Mutating a minibinder against a Vibrio YjbF family lipoprotein

The target was a YjbF family lipoprotein from Vibrio, or possibly one domain of it.

Target sequence: MTYNVHALFIAAFITFSTGCTQRFADTNETLKEAFWGFEDVNLNKETIEKIPYASSYFKINDGPQIFMVLAFVEKNPQSGKTQHKWLSSDKAMIVTEEGRVIRTYNLPEANLAGKLSTDNLIHFNTPQYHWTSLYDWQPEYQYNHQAKVTTESVATIQLNSVMWSQKVKIWQEYISFEKLDKTMQSTFWVDNNGNILKSAQWVIPGQLFIEQEILKPFKG

Starting binder: SEEEYYEILEERFSENGIDIDDFSEEAIELMKEVFIEIIEEENPDLSEEEIEERADLNVLLFFIKKAQ

The predicted pose of the binder on its target:
Amino acid sequence: MTYNVHALFIAAFITFSTGCTQRFADTNETLKEAFWGFEDVNLNKETIEKIPYASSYFKINDGPQIFMVLAFVEKNPQSGKTQHKWLSSDKAMIVTEEGRVIRTYNLPEANLAGKLSTDNLIHFNTPQYHWTSLYDWQPEYQYNHQAKVTTESVATIQLNSVMWSQKVKIWQEYISFEKLDKTMQSTFWVDNNGNILKSAQWVIPGQLFIEQEILKPFKG
Amino acid sequence: SEEEYYEILEERFSENGIDIDDFSEEAIELMKEVFIEIIEEENPDLSEEEIEERADLNVLLFFIKKAQ
């Protein structure tokens, strides 16, 4: 038996009210600025294996590599999809749905307040696909920014991690905010089973870029 | 405070003969018990469910910090 009971317990839908989430947002501002800055976190394989949670490395903008664990797994009542909520020691939180960032909390300069997409389930088994997404972000009350998204497969490579080695297909997403006259690009490294092992996502044009590398995937 | 919590954990782990640097199920269970006790004392009006949620969060934060 390879999964950890504690991982299942933690992942079994700890529900926060809006007030609890807000407290995470309110309390970390100064500490994040003080702590964000110096060295990449690099853990050896044995340490990662011992930690009984799904985990990832994240990089935020020009910041160092940080270690985050999957703290909460919750059903999105609007989409019916599963939200993965990744938590850092500094209480930053990044929420993903099927590997895509849809919300963030407690990041120092900007946060994605919401993202809703018309379709995102078929983007890695079709050579090209397109859809529409609506973005809300902070600061400055930025709501309902519509983007058109087009994907394509661009290469196949061997990708290595401290935890795994896999042949992956690289997918590029081209994101266009026509009303803002802005474009941005996101990249996904996807294994043969459709799992995202690594991503580099522009989340807010010109303001928020998030990289993720899966160390241990969620096994629910 | 976080420092106070670490002092309480260290004392309780020593009393039980459990290594605080261990990621065992026994260590996780003891840590959760300690956080529940602390949270109940500090917040007597919280429901049992709310207390357990906060305890689970504190266990998780402890391990993230410990891994680094």
């Amino acid at each position: 038996m390879t999964y950890n009971v504690h991982a299942l317990f933690i992942a079994a839908f700890i529900t926060f009210s809006t007030g609890c989430t807000q407290r995470f947002a309110d309390t970390n501002e100064t500490l994040k600025e003080a702590f964000w800055g110096f060295e990449d976190v690099n853990l050896n394989k044995e340490t990662i294996e011992k930690i009984p949670y799904a985990s990832s490395y994240f990089k935020i903008n020009d910041g160092p590599q940080i270690f985050m664990v999957l703290a909460f797994v919750e059903k999105n009542p609007q989409s019916g999809k599963t939200q993965h909520k990744w938590l850092s020691s500094d209480k930053a939180m990044i929420v993903t749905e099927e590997g895509r960032v849809i919300r963030t909390y407690n990041l120092p300069e900007a946060n994605l307040a919401g993202k809703l997409s018309t379709d995102n389930l078929i983007h890695f088994n079709t050579p090209q696909y397109h859809w529409t997404s609506l973005y809300d972000w902070q600061p400055e009350y930025q709501y309902n920014h519509q983007a058109k998204v087009t994907t394509e497969s661009v290469a196949t490579i061997q990708l290595n991690s401290v935890m795994w080695s896999q042949k992956v297909k690289i997918w590029q997403e081209y994101i266009s905010f026509e009303k803002l006259d802005k474009t941005m690009q996101s990249t996904f490294w996807v294994d043969n089973n459709g799992n995202i092992l690594k991503s580099a996502q522009w989340v807010i044009p010109g303001q928020l870029f998030i990289e993720q590398e899966i160390l241990k995937p969620f096994k629910g | 405070s976080e420092e106070e919590y670490y002092e309480i954990l260290e004392e309780r782990f020593s009393e039980n003969g459990i290594d605080i640097d261990d990621f065992s199920e026994e260590a996780i269970e003891l840590m959760k018990e300690v956080f529940i006790e602390i949270i109940e004392e500090e917040n007597p009006d919280l429901s049992e469910e709310e207390i357990e949620e906060r305890a689970d969060l504190n266990v998780l934060l402890f391990f993230i910090k410990k891994a680094q």

Every structure and effect on binding below was computed by a predictive model, not measured.

1. The first variant combined E25Y, L57Y and L61E. In the starting binder, Glu25 touched target His6, Leu57 touched target Phe24, and Leu61 lay against target Leu87 and Lys91. Predicted affinity fell sharply, and the starting design remained the current lead. The variant could not be placed reliably on the target. A charge beside nonpolar Leu87 may have contributed.

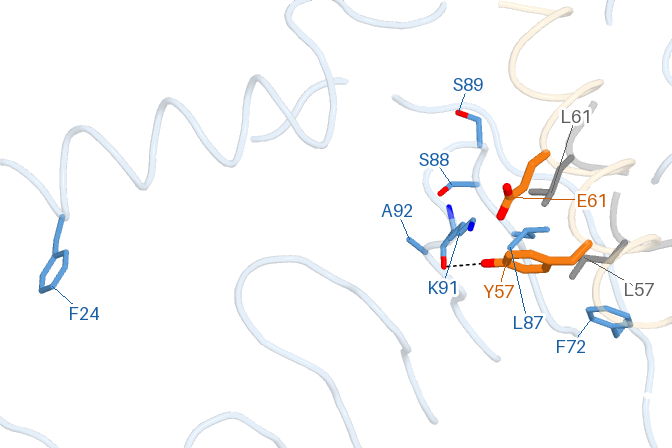
L61E and L57Y near target Phe24, Phe72, Leu87 and Lys91, with old side chains gray, new ones orange and target residues blue. Only one of the repeated predictions is pictured each time, with dashes for its possible hydrogen bonds; the text follows the consensus of the predictions, so the two can differ.

2. Of the residues changed by E29D, D56P and K65N, only Lys65 had a steady partner, target Ser89. The modelled interface deteriorated. The binder shifted, and its Asn65 only grazed that serine. Proline lacks the backbone hydrogen that helps hold a helix together, so Pro56 may also have disturbed the binder's third helix.

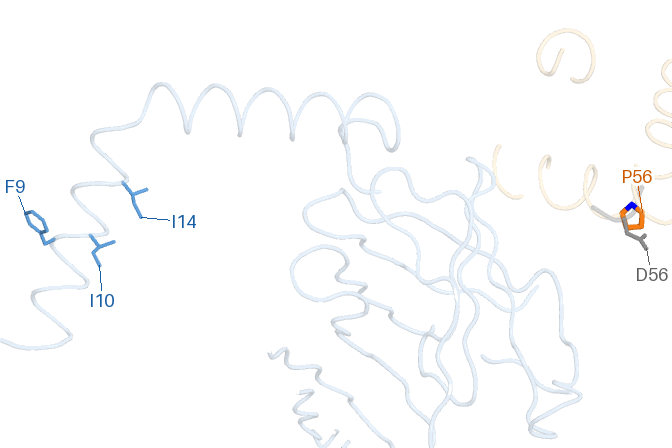
D56P with target Phe9, Ile10 and Ile14.

3. F23L altered a loop residue touching target Lys50 and Ile51, while I64L altered a third-helix residue set against target Val69, Leu87, Ser88 and Ser89. Predicted affinity was essentially unchanged, and neither mutation was kept. In a shifted pose, binder Leu64 also reached target Phe67 and Met68, but Leu23 lost target Ile51. Gains and losses, here and nearby, may have cancelled.

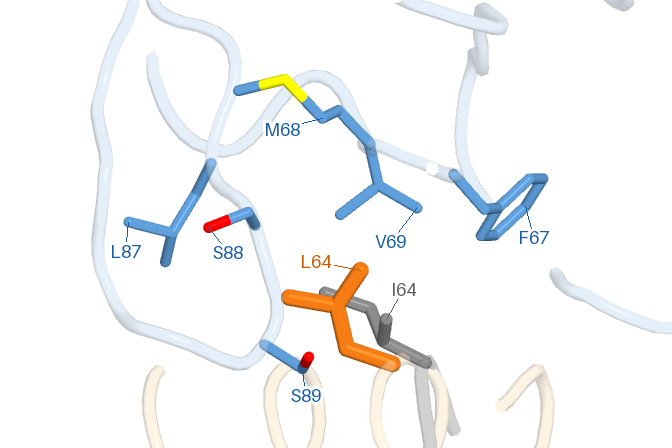
I64L among target Phe67, Met68, Val69 and Leu87, with the old binder overlaid on the new pose.

4. K32Y and E52A replaced helical residues that made no consistent contact with the target. The modelled interface was about as good as before, so the current lead stood. Although the binder moved, neither new side chain engaged the target, which probably explains the lack of effect.

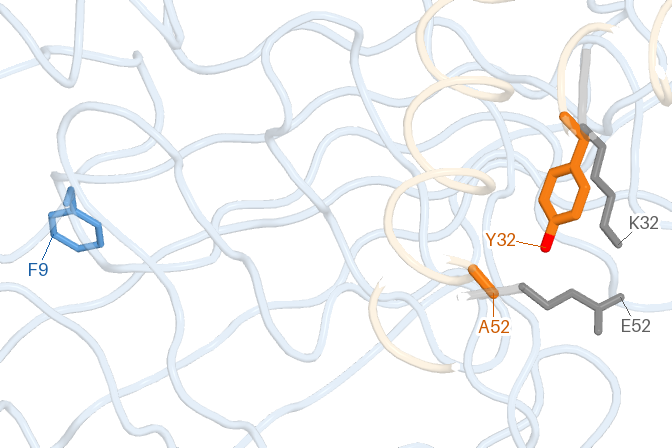
K32Y and E52A with target Phe9.

5. R54Y changed a residue with no regular partner, and I64A shortened the side chain resting on target Val69 and Leu87 through Ser89. This variant was expected to be a much weaker binder. No dependable pose emerged. Alanine was plausibly too small to cover that patch, although R54Y could have contributed.

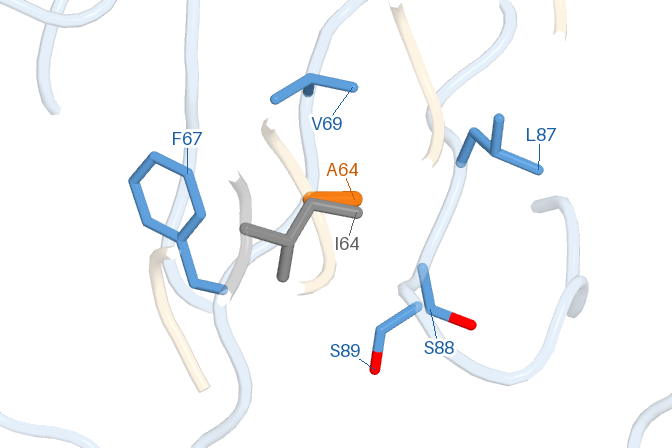
I64A facing target Phe67, Val69, Leu87, Ser88 and Ser89.

6. The next variant carried E48R, F63I and I64L. Binder Glu48 had no stable contact, Phe63 brushed target Tyr53, and Ile64 occupied the patch around target Val69 and Leu87. The modelled interface improved, making this the current lead. As the pose shifted, binder Ile63 settled against target Tyr53 and Leu64 added target Phe67 and Met68, although Gln68 lost its hydrogen bond to target Ser89. Better nonpolar packing seems likely, but I64L had brought no net gain alongside F23L and cannot take sole credit.

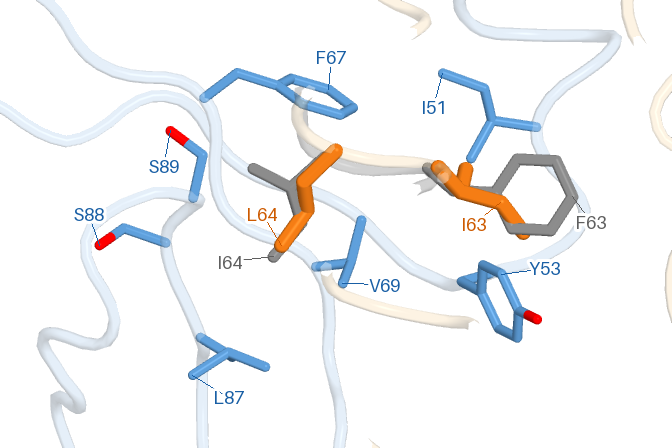
I64L and F63I near target Ile51, Tyr53, Phe67 and Val69, with the old binder overlaid on the new pose.

7. E2D altered a noncontacting residue in the first helix, and L64Y replaced the leucine spanning target Phe67 through Val69 and Leu87 through Ser89. Together they were expected to reduce affinity greatly. The binder's position became uncertain, perhaps because the rigid tyrosine ring did not fit where leucine had.

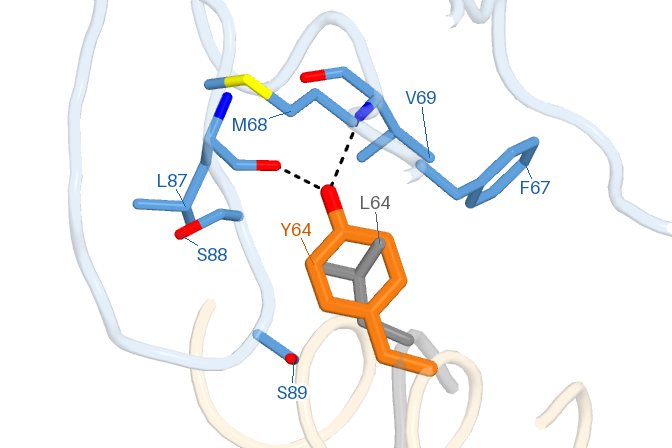
L64Y beside target Phe67, Met68, Val69 and Leu87.

8. F23W and Q68N both lay outside the binder's helices. Phe23 then touched target Lys50, Ile51 and Pro52, and Gln68 touched target Val41. Predicted affinity rose, and both mutations entered the current lead. Binder Trp23 lay against target Thr47, Lys50 and Ile51, while the neighboring Asp22 backbone hydrogen-bonded to that lysine. Binder Asn68 added packing and a hydrogen bond to the backbone of target Phe67. The broader ring, the polar contacts or both could have helped.

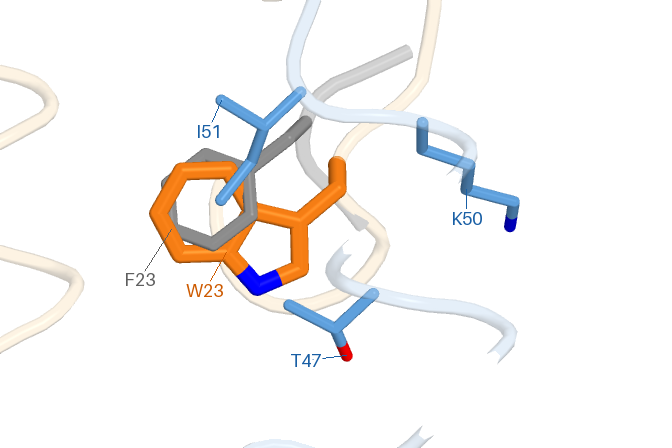
F23W with target Thr47, Lys50 and Ile51, the old binder overlaid on the new pose.

9. E2L was paired with D56P. Binder Glu2 had no steady partner, and Asp56 only skimmed target Tyr53. A weaker binder was predicted. Neither new residue engaged the target, while binder Asp22 lost its bond to target Lys50 and Leu60 lost target Val69. As in variant 2, proline may have distorted the third helix.

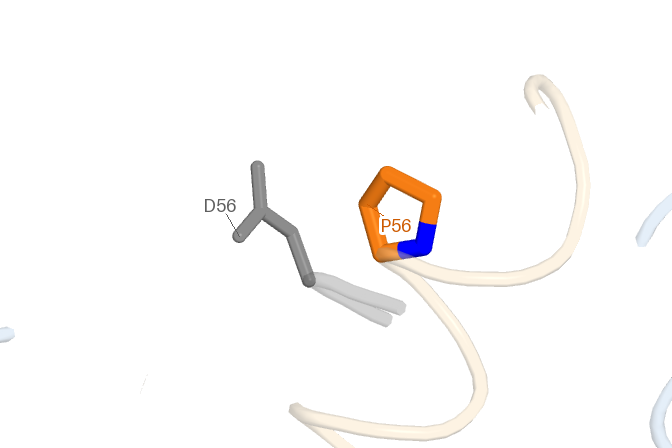
D56P, with no target residue close enough to be drawn.

10. N58L, L64A and N68Q changed, respectively, a noncontacting residue, the leucine on the target's Val69 patch, and the asparagine bonded to target Phe67. The modelled interface deteriorated severely. Binder Gln68 preserved that hydrogen bond, but Ala64 reached only target Ser89. Lost nonpolar packing was the likeliest cause, consistent with variant 5.

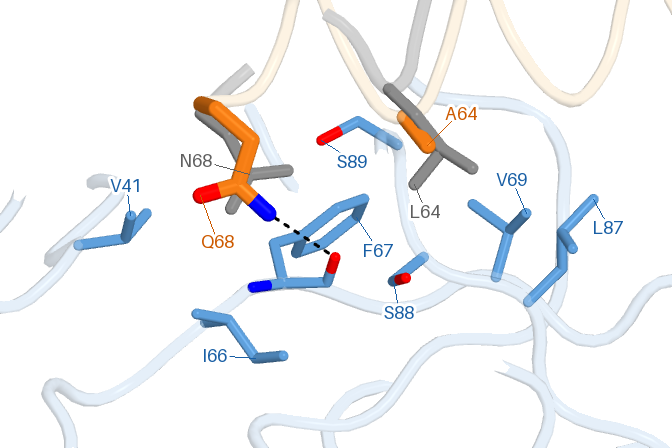
L64A and N68Q near target Val41, Phe67, Val69 and Ser89.

11. E42Y, L57V and L64E came next. Binder Glu42 lacked a steady contact, Leu57 grazed target Leu87, and Leu64 covered the target's Val69 patch. Predicted affinity fell steeply. In the altered pose, binder Val57 met target Phe72, and Glu64 hydrogen-bonded to the backbone of target Ser89 but lost Phe67 and Leu87. The bond probably could not repay the cost of moving a carboxylate from water onto a nonpolar surface.

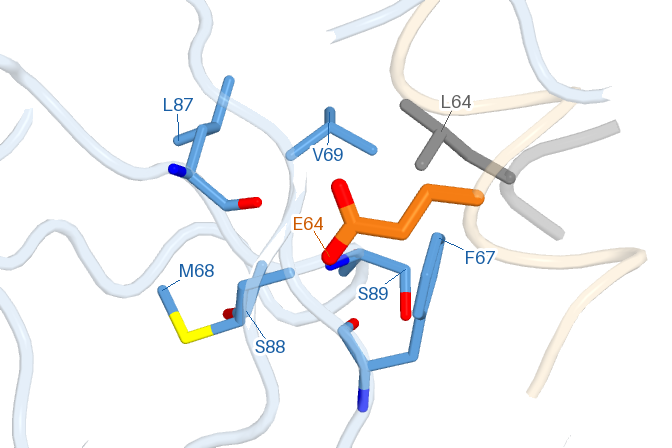
L64E among target Phe67, Val69, Leu87 and Ser89.

12. L60Y, L61K and L64Y replaced a cluster of binder leucines: Leu60 on target Tyr53, Val69 and Ala71, Leu61 on target Leu87 and Lys91, and Leu64 on the adjoining patch. The combination was expected to reduce affinity substantially. Binder Tyr60 gained a hydrogen bond to the backbone of target Ala71, but Lys61 touched only target Ser89, and Tyr64 lost target Phe67, Val69 and Leu87. Poorer nonpolar packing at 61 and 64 presumably outweighed any gain.

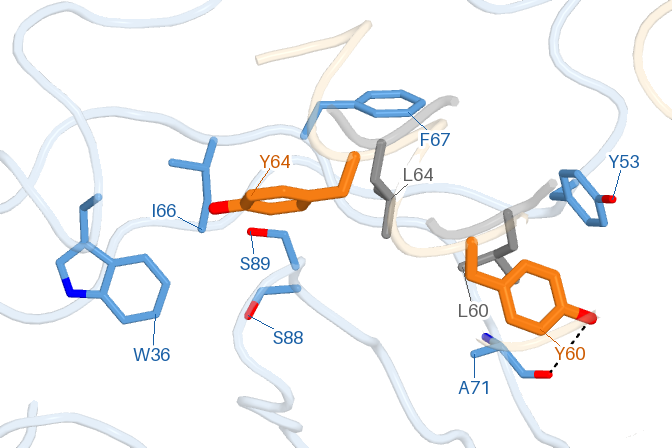
L64Y and L60Y with target Tyr53, Phe67, Ala71 and Ser89.

13. E2M changed a noncontacting residue, while L60V trimmed the side chain touching target Tyr53, Val69 and Ala71. Predicted affinity held roughly steady, and the current lead was retained. Binder Val60 kept only target Tyr53, suggesting that leucine's longer reach was dispensable.

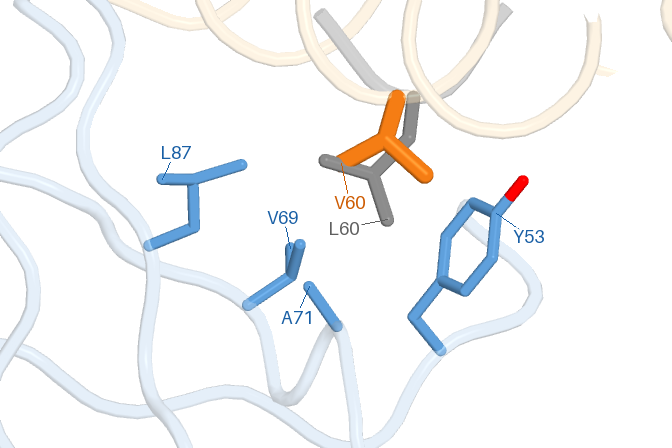
L60V near target Tyr53, Val69, Ala71 and Leu87.

14. R54L replaced an arginine with no consistent partner, and A67L enlarged a residue touching target Phe67. The modelled interface was of similar quality, and neither mutation was adopted. Binder Leu67 added target Leu43 and Ile51, but the pose moved and Trp23 lost target Thr47, possibly offsetting the extra packing.

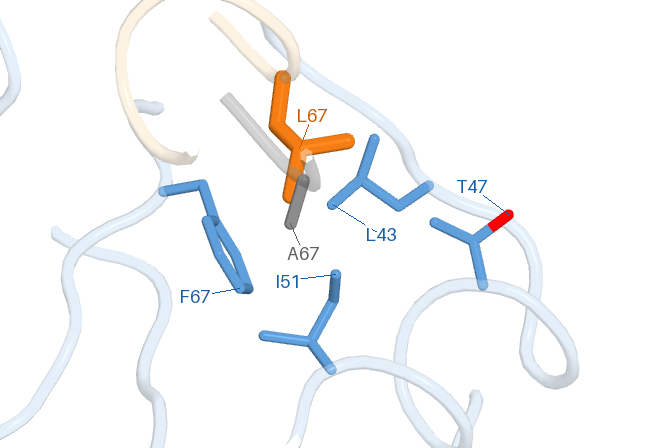
A67L with target Leu43, Thr47, Ile51 and Phe67.

15. E53V, V59D and N68V were made together. Binder Glu53 had no stable contact, Val59 brushed target Tyr53, and Asn68 touched target Val41 and bonded to Phe67. A far weaker binder was predicted. Binder Val68 still touched target Phe67, but its side chain could not form a hydrogen bond, and the shifted binder lost contacts at positions 22, 23 and 64. The new charge at 59 may also have mattered, since aspartate suits helices poorly.

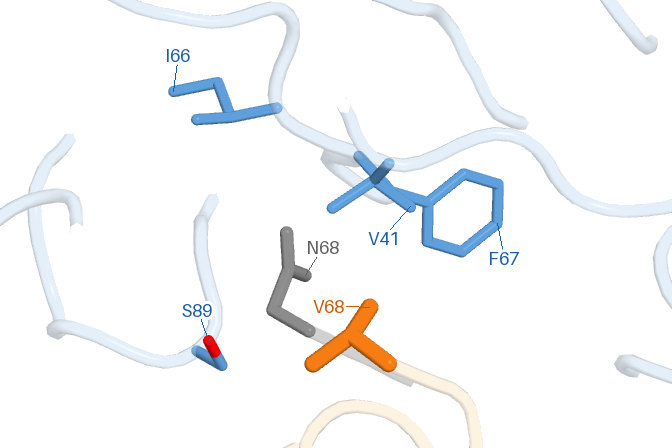
N68V beside target Val41, Ile66, Phe67 and Ser89.

16. I28N, L61K and I63E made nonpolar residues polar. Binder Ile28 had rested on target Pro52, Leu61 on target Leu87 and Lys91, and Ile63 on target Ile51 and Tyr53. Predicted affinity fell markedly. Binder Glu63 hydrogen-bonded to target Tyr53, but Asn28 scarcely reached target Pro52, and Lys61 brought its positive charge near target Lys91. Repulsion and lost packing probably acted together.

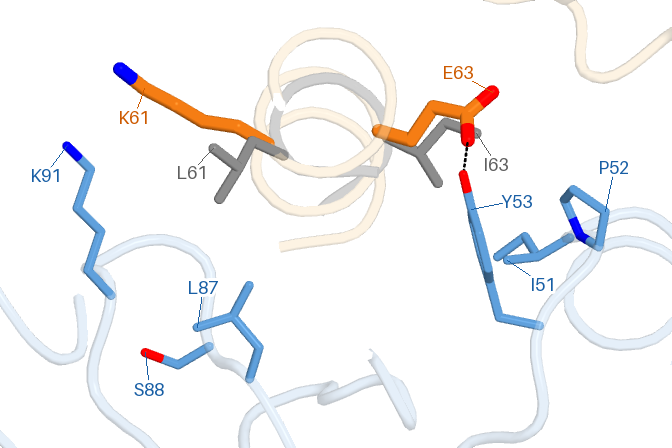
L61K and I63E near target Ile51, Tyr53, Leu87 and Lys91.

17. L30D, L60A and N68Q changed a noncontacting residue, the leucine on target Tyr53, Val69 and Ala71, and the asparagine contacting target Val41 and Phe67. The mutations were expected to enhance affinity, and the variant became the current lead. Binder Ala60 lay against target Tyr53 and hydrogen-bonded to it through its own backbone, while Gln68 kept only glancing contacts. In the shifted pose, binder Trp23 gained target Pro52, and Glu53 gained target Phe72 despite nearing the like-charged Glu74. The smaller residue at 60 may have let the helix reseat, but no variant isolated that effect.

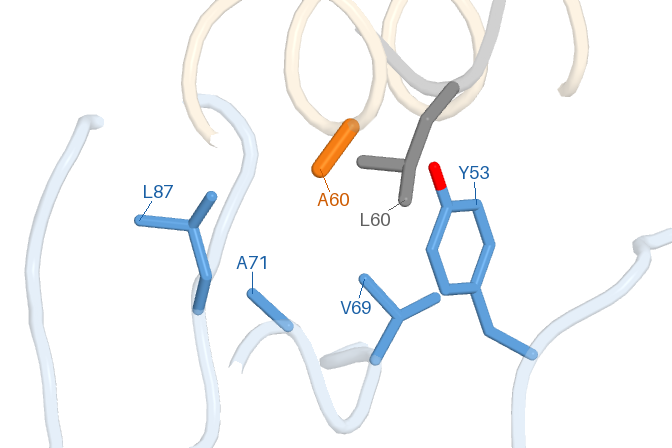
L60A with target Tyr53, Val69, Ala71 and Leu87.

Variant 17 was the best design overall, with a confidently modelled interface and a predicted affinity far above that of the start. It carried F23W, L30D, E48R, L60A, F63I and I64L, position 68 having returned to glutamine.

Final binder: SEEEYYEILEERFSENGIDIDDWSEEAIEDMKEVFIEIIEEENPDLSREEIEERADLNVALFILKKAQ

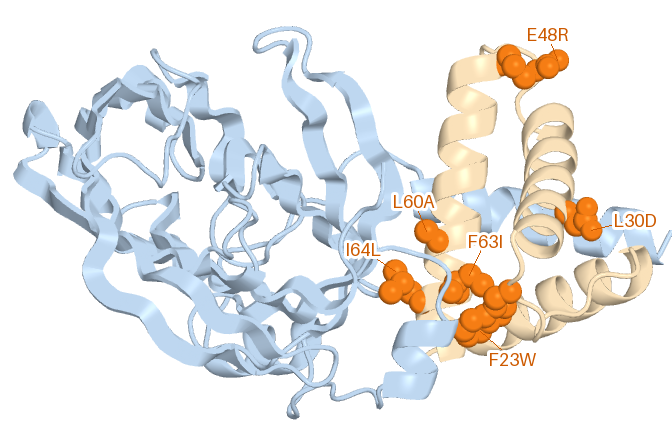
The final complex, with the target pale blue, the binder pale orange and side chains that differ from the start as orange spheres.

The predictions favored a largely nonpolar face on the binder's third helix. Position 64 suited leucine or isoleucine against target Val69 and Leu87, position 61 leucine against target Leu87 and Lys91, and position 63 isoleucine against target Tyr53. Position 60 could be small, extra bulk at 67 brought no evident gain, and 68 accepted asparagine or glutamine without requiring a hydrogen bond.

Elsewhere, the favored design placed a large aromatic residue at 23 against target Lys50 through Pro52, supported by binder Ile28. Binder Tyr5, Ile8, Phe35, Ile38 and Ile39 covered the target helix around Ile10 and Ile14, though their importance went untested.

The predictions disfavored variants with alanine, tyrosine or glutamate at 64, a charge at 61, or proline at 56. Each pattern recurred, though always alongside other mutations, while the case against charges at 59 and 63 rested on one variant each.